The target is a bacterial type II toxin-antitoxin system toxin of the RelE/ParE family. Its binding site spans a helical surface and a neighbouring strand, and the binder is a nanobody, numbered sequentially along its chain. All structures and binding effects here are computed, and only experiments could confirm them.

Target: MPETRVIFFQDDRGEVPVLKWLNKLLKQDRKGYANCIARIEQLAEYGFELRRPAADFLRDGIYELRAKHIRVQYRILYFFHGQNVVILAHAIIKEDNQVPEREIDLALTYKNLFILNSEVHTYIESEEETDEEN

Starting nanobody: QVQLQESGGGLVQAGGSLRLSCAASGRTISNLFVGWYRQAPGKERELVATIYLMDVTYYADSVRGRFTIARDNAKNTVYLQMNSLNPEDTAVYYCNARPAYTFSRGGGRYWGQGTQVTVSS

In silico complex, binder last:
Amino acid sequence: MPETRVIFFQDDRGEVPVLKWLNKLLKQDRKGYANCIARIEQLAEYGFELRRPAADFLRDGIYELRAKHIRVQYRILYFFHGQNVVILAHAIIKEDNQVPEREIDLALTYKNLFILNSEVHTYIESEEETDEEN
Amino acid sequence: QVQLQESGGGLVQAGGSLRLSCAASGRTISNLFVGWYRQAPGKERELVATIYLMDVTYYADSVRGRFTIARDNAKNTVYLQMNSLNPEDTAVYYCNARPAYTFSRGGGRYWGQGTQVTVSS
């Protein structure tokens, strides 16, 4: 049974670009946040089988996950690692007809860094530990 | 680590209402994504509603406008208020929880045992 895991890319400074972007949405655009999270959940459910209109291929192994609210369009750029792991690399609010090349290039840079050393570029969201009772 | 216990299911006439409760123990629900799923006999489990951080909510199209998900942090409980019920809502309803921003196929890591909702015509 294949299970798709969705992982956030972490850069050399310890920043987590997509998580930082999502936290900004949570403060400024709650419905956009909800719609983006729901799309990420669909990506975890379907993996590489997720198709238009929710996802599309861009280039060089970079895919876009699509969400919107009213007239605002969101794009979360991602790539696959192996069969069942998805790495969320970069996110934008789309203002043009196409995702700008520099945004794809940034996601590709993150992909190349991840391939070279995946452990240091994997954000690990620790599960909250419960206090043990005596 | 998180234990979930559903309650509030039962038999109700079409057009009626029920409120499901999902009581959590082991950790506070304020930083969890908590959702309700349902499964009718012979069908796949489907998402009904999810509550995210800051009480941001998401609903499946089939229940939008009829169901409301809410969180009570003081009671460590998530509720699903179900109004205008019809026979197609008949299913076992499951509560699901996971740490914020953890994503895997089939919902989160922690599941309740389910509560039966039956809507008679």

Each step is compared with the parent, the best design so far, which changes only when a variant improves on it.

## Step 1: V56Q

Does V56Q make the nanobody a weaker binder? Yes, it is predicted to be weaker. Both side chains at this CDR2 position lie against target R30, Y33 and A34, but binder M54 loses its backbone hydrogen bond to target R30, and binder R109 its salt bridge to target E127. The longer glutamine may crowd the loop.

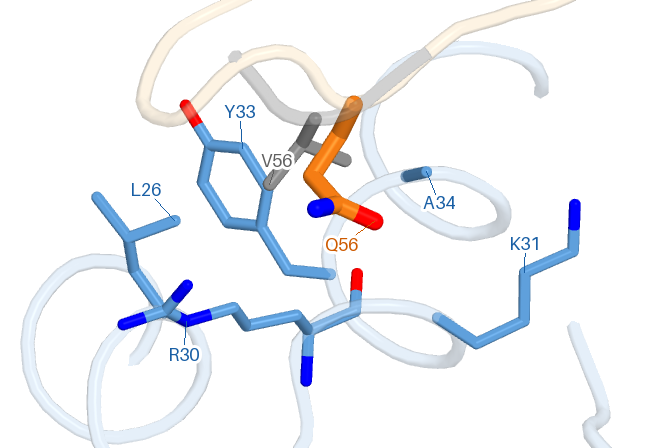
V56Q near target R30, Y33 and A34, with the old side chain gray, the new one orange and target residues blue. In every panel, a dashed line is a polar contact in that particular model; the text goes by what most predictions agree on, which may be fewer bonds.

## Step 2: Y52T and Y58L

Following Y52T and Y58L, how does the binder compare with the parent? It is predicted to bind comparably. In CDR2, Y52 covers target A34, I37 and E41 and hydrogen-bonds to E41, whereas threonine only grazes Y33 and I37. Position 58 moves from target A38 onto A34 and I37, so leucine may replace some of the lost hydrophobic contact.

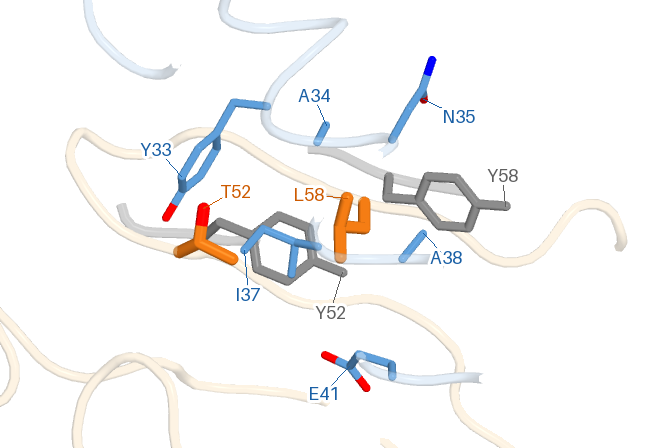
Y52T and Y58L with target A34, I37, A38 and E41.

## Step 3: R105Q

Would R105Q make the binder better? Probably, yes, according to the prediction. In CDR3, arginine touches target E3 and forms a salt bridge with E45, while glutamine finds no steady contact here. Binder R109 also loses its bridge to target E127. However, binder Y52 gains target Y33 and binder Y58 gains target A34, so closer CDR2 packing may outweigh the lost charge pairs. This variant becomes the parent.

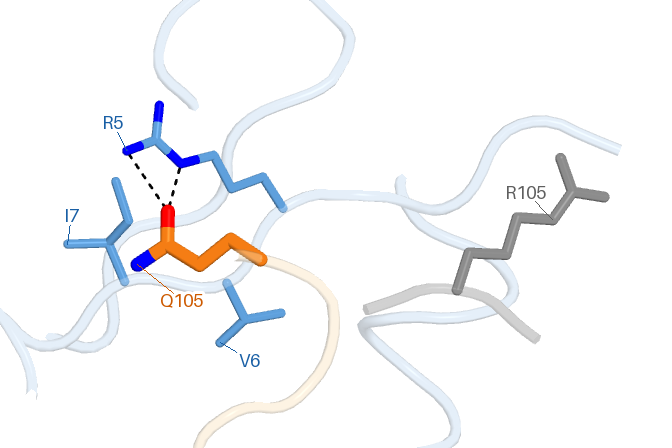
R105Q near target R5, V6 and I7, with the old binder laid onto the new pose.

## Step 4: Y52I and T57Y

Would I regret ordering Y52I with T57Y? Probably; predicted binding gets worse. Isoleucine keeps target A34 and I37 but loses Y33 and the hydrogen bond to E41. Position 57, previously at the fringe, gains a backbone hydrogen bond to target K31. Although the framework picks up contacts, packing thins at binder M54, V56 and Y58, which may explain the decline.

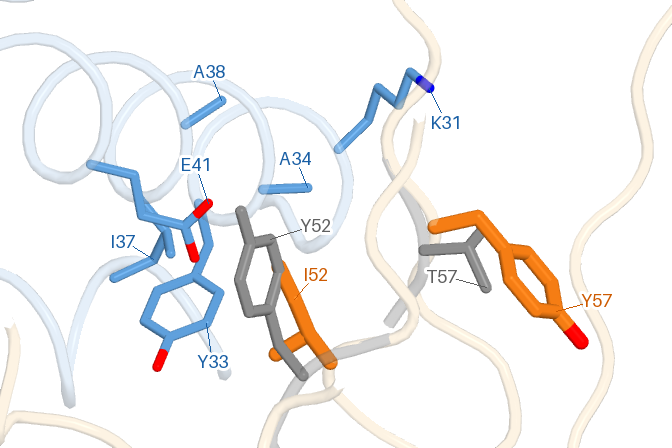
Y52I and T57Y with target K31, Y33, A34, I37 and E41.

## Step 5: T28W and L53H

Is binding stronger or weaker with T28W and L53H? Weaker, as modelled. Position 28 in CDR1 goes from no steady contact to brushing target T130. In CDR2, L53 rests on target L26, which the more polar histidine hardly reaches. Losing that leucine pairing is a plausible cause, though the mutations are not separated.

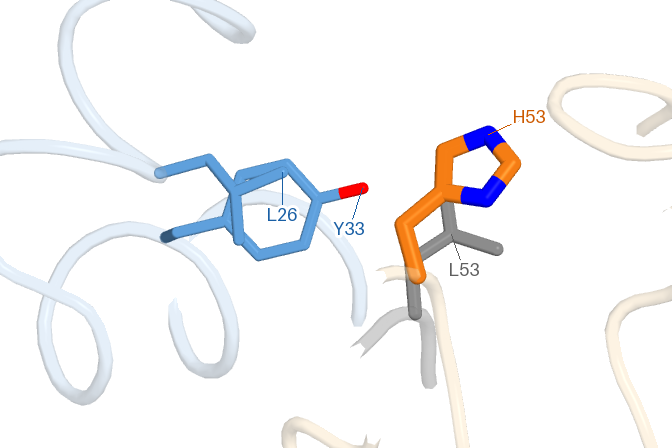
L53H beside target L26 and Y33.

## Step 6: T57H

What is the binding outcome of T57H? Predicted binding is severely impaired. Threonine only skims target K31 and A34, and histidine skims A34 alone. So small a contact change does not explain the loss.

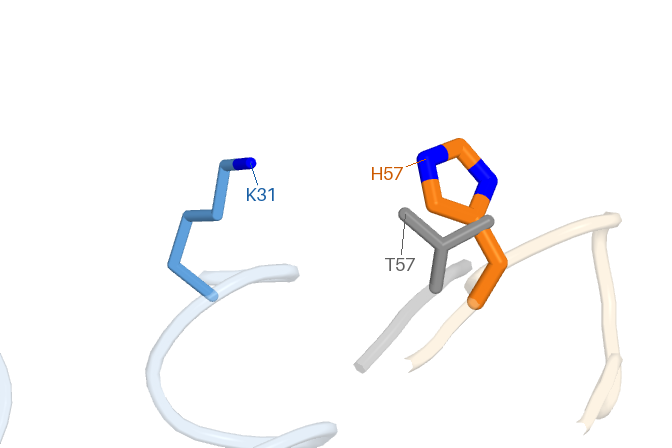
T57H beside target K31.

## Step 7: Y101F

Does Y101F weaken binding? Yes, greatly, in the prediction. This CDR3 tyrosine nestles among target F8, L19, L22, Y33 and I37 and hydrogen-bonds to Y33. Phenylalanine keeps most of the packing but loses L22 and the bond. The hydroxyl probably anchors the ring in this largely hydrophobic pocket.

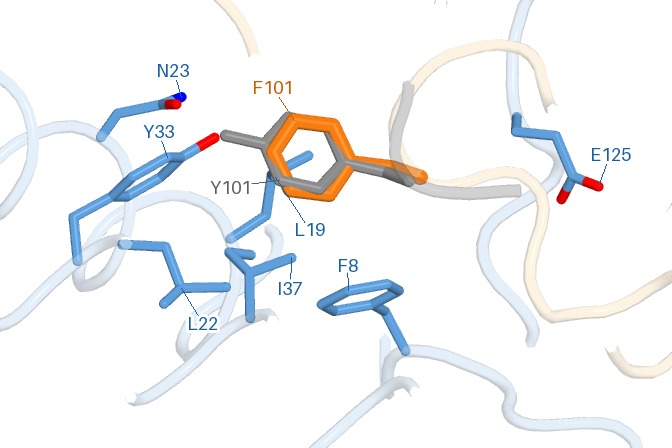
Y101F among target F8, L19, L22, N23, Y33 and I37.

## Step 8: M54F and A100H

How does the variant with M54F and A100H compare with the parent? It is expected to bind worse. In CDR2, phenylalanine touches target L26, as methionine does, and adds R30, but the backbone hydrogen bond to R30 disappears. Position 100 in CDR3 only grazes target E125 either way. New salt bridges elsewhere apparently do not compensate, and neither mutation can be blamed alone.

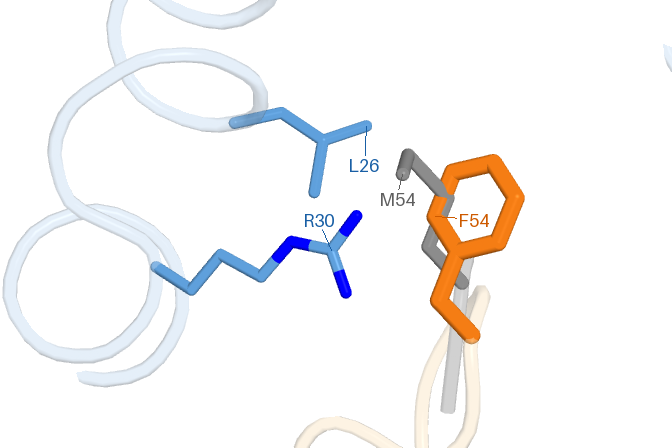
M54F beside target L26 and R30.

## Step 9: G26K and M54Y

Would G26K with M54Y improve the binder? Probably not; predicted binding looks worse. Position 26 in CDR1 has no steady target contact before or after. Tyrosine at 54 retains both the packing against target L26 and the backbone bond to R30, so the contacts leave this result unexplained.

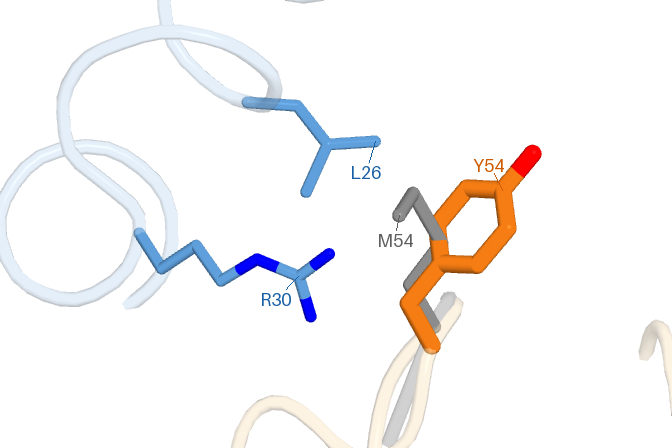
M54Y beside target L26 and R30.

## Step 10: T102Y

Would I regret ordering T102Y? No, it improves predicted binding. Neither side chain at this CDR3 position holds a steady target contact, though binder M54 gains packing against target R30. Any benefit is probably indirect, perhaps through the shape of the loop. T102Y is carried forward.

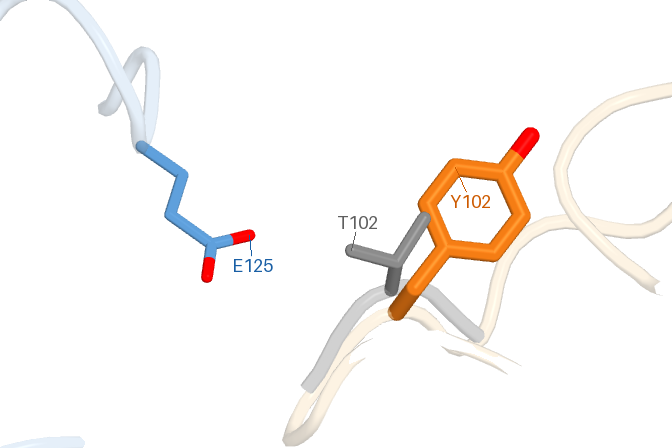
T102Y with target E125.

## Step 11: Y52S and T57I

Do Y52S and T57I give stronger or weaker binding? Much weaker, by prediction. The parent's Y52 lies across target Y33, A34 and I37 and bonds to E41, while T57 is peripheral. The variant cannot be placed reliably, so its contacts are unknown. Serine may leave the helix poorly covered, but position 57 is also sensitive.

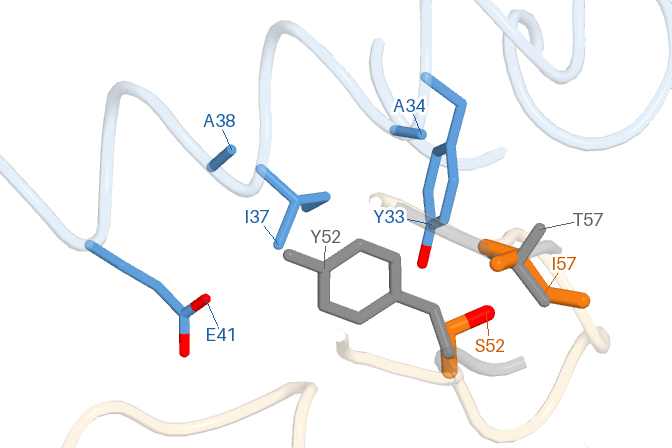
Y52S and T57I near target Y33, A34, I37 and E41, with the variant laid onto the earlier design's pose.

## Step 12: Y58Q and G106D

What happens to binding with Y58Q and G106D? It is predicted to be impaired. Glutamine at 58 keeps target A34 and trades A38 for a hydrogen bond to N35. Position 106 in CDR3 stays just within reach of target E3, while binder Q105 loses the contact it has with E3 in this parent. Reduced hydrophobic cover or repulsion between the two acids could be responsible.

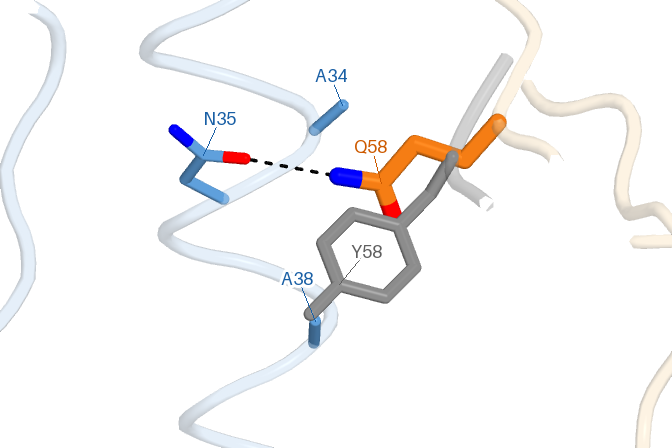
Y58Q with target A34, N35 and A38.

## Step 13: Y52G

Does Y52G make this a weaker binder? Yes, far weaker, as computed. Without the side chain, the packing on target Y33, A34 and I37 and the bond to E41 vanish. The nanobody shifts, and binder L53, V56 and Y101 each lose a contact. Covering this patch seems to help seat both CDR2 and CDR3.

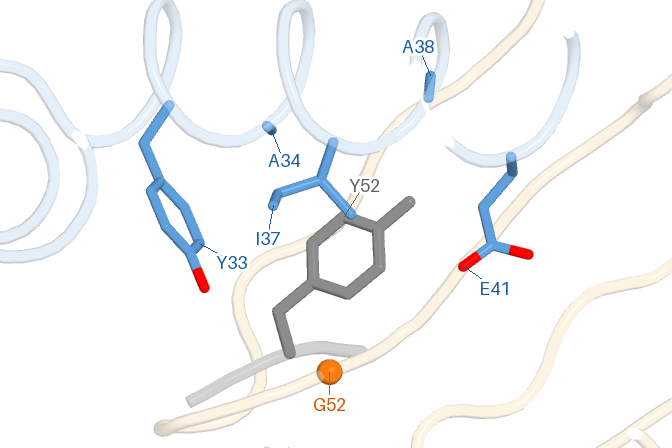
Y52G with target Y33, A34, I37 and E41.

## Step 14: Y58F

After Y58F, how does binding compare with the parent's? It is predicted to be comparable. Phenylalanine gives up target A34 but stays against A38, suggesting that this hydroxyl contributes little. The parent keeps Y58.

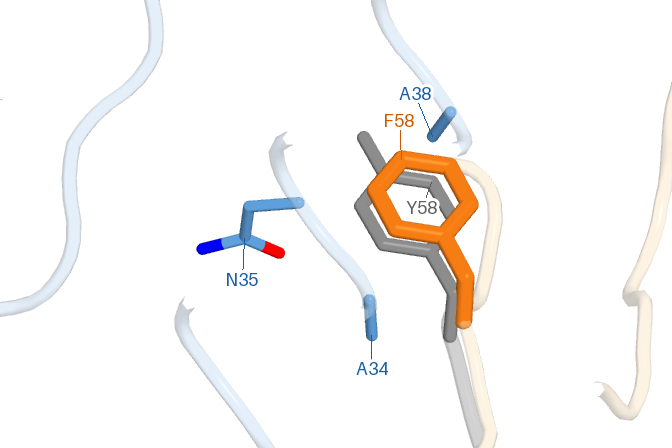
Y58F with target A34, N35 and A38.

## Step 15: Y52I and S104D

Would Y52I with S104D make the binder better? Probably not; predicted binding looks far worse. Isoleucine cannot supply tyrosine's bond to target E41. In CDR3, S104 touches target R5 and hydrogen-bonds to the V6 backbone, where aspartate could not donate a bond. Either might matter, but no dependable pose emerges to show the new contacts.

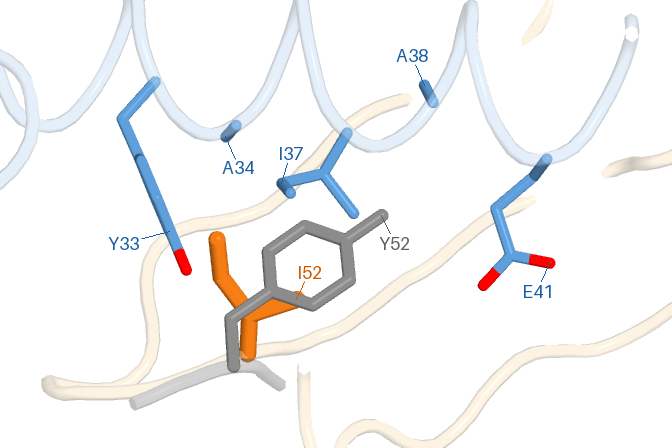
Y52I with target Y33, A34, I37 and E41.

## Step 16: R27H and V56A

Would I regret ordering R27H with V56A? No, the pair improves predicted binding. Position 27 in CDR1 has no steady target contact in either form. Alanine at 56 keeps target R30 and Y33 while releasing A34. Binder Y101 loses target L22, and binder S104 its bond to target V6. A smaller residue may sit more easily against the helix, though the credit cannot be divided. Both mutations are kept.

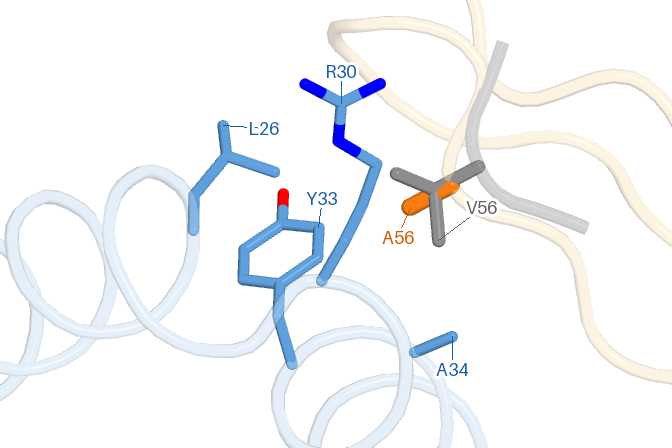
V56A with target R30, Y33 and A34.

## Step 17: A56L

Is binding stronger or weaker with A56L? Much weaker, as modelled. Leucine meets the same target residues as alanine, R30 and Y33, but the binder shifts and its Y101 loses target F8. As with glutamine, there seems to be too little room for a longer side chain.

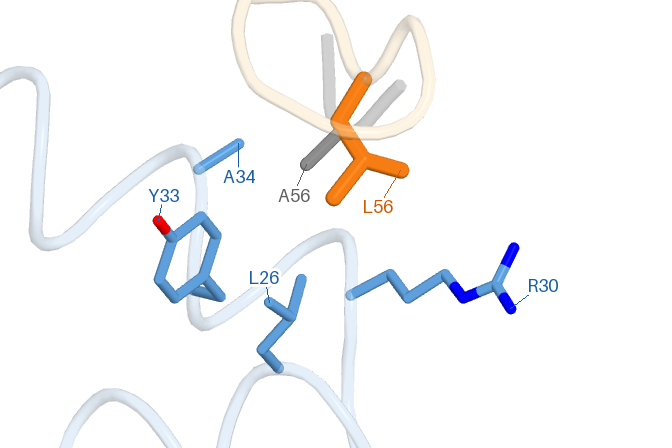
A56L with target R30, Y33 and A34.

## What this target wants

The best design comes from step 16. It carries R27H, V56A, T102Y and R105Q and is predicted to bind far better than the starting nanobody, with a confidently modelled interface.

Final nanobody: QVQLQESGGGLVQAGGSLRLSCAASGHTISNLFVGWYRQAPGKERELVATIYLMDATYYADSVRGRFTIARDNAKNTVYLQMNSLNPEDTAVYYCNARPAYYFSQGGGRYWGQGTQVTVSS

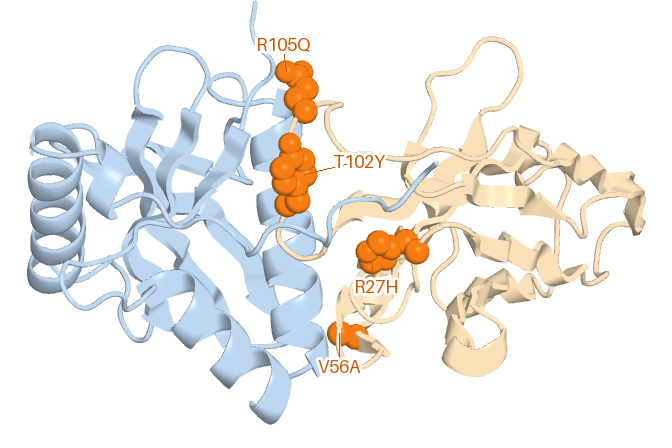
The final complex, with the target pale blue, the binder pale orange and side chains that differ from the start as orange spheres.

In CDR3, the predictions favor tyrosine at 101, whose hydroxyl bonds to target N23 and Y33 in the final model. They also favor tyrosine at 102 and glutamine over arginine at 105, which ends up hydrogen-bonded to the backbone of target T4 and E45. Binder F103 pairs backbones with target V6 and packs against F8, I37, I40 and E41, while binder R98 and R109 form salt bridges with target E41. These three positions are never varied, so their roles rest on the structure alone.

In CDR2, the predictions favor hydrophobic cover of the helix around target I37, supplied by Y52, although T52 with L58 does about as well. Position 56 suits a small side chain, and 58 accepts tyrosine or phenylalanine. L53 and M54 against target L26 look worth keeping, as does T57, though the evidence comes mostly from paired mutations.

The changes predicted to cost most are removing the Y101 hydroxyl, stripping position 52 to glycine, and placing leucine at 56 or histidine at 57, along with the pairs Y52S with T57I and Y52I with S104D.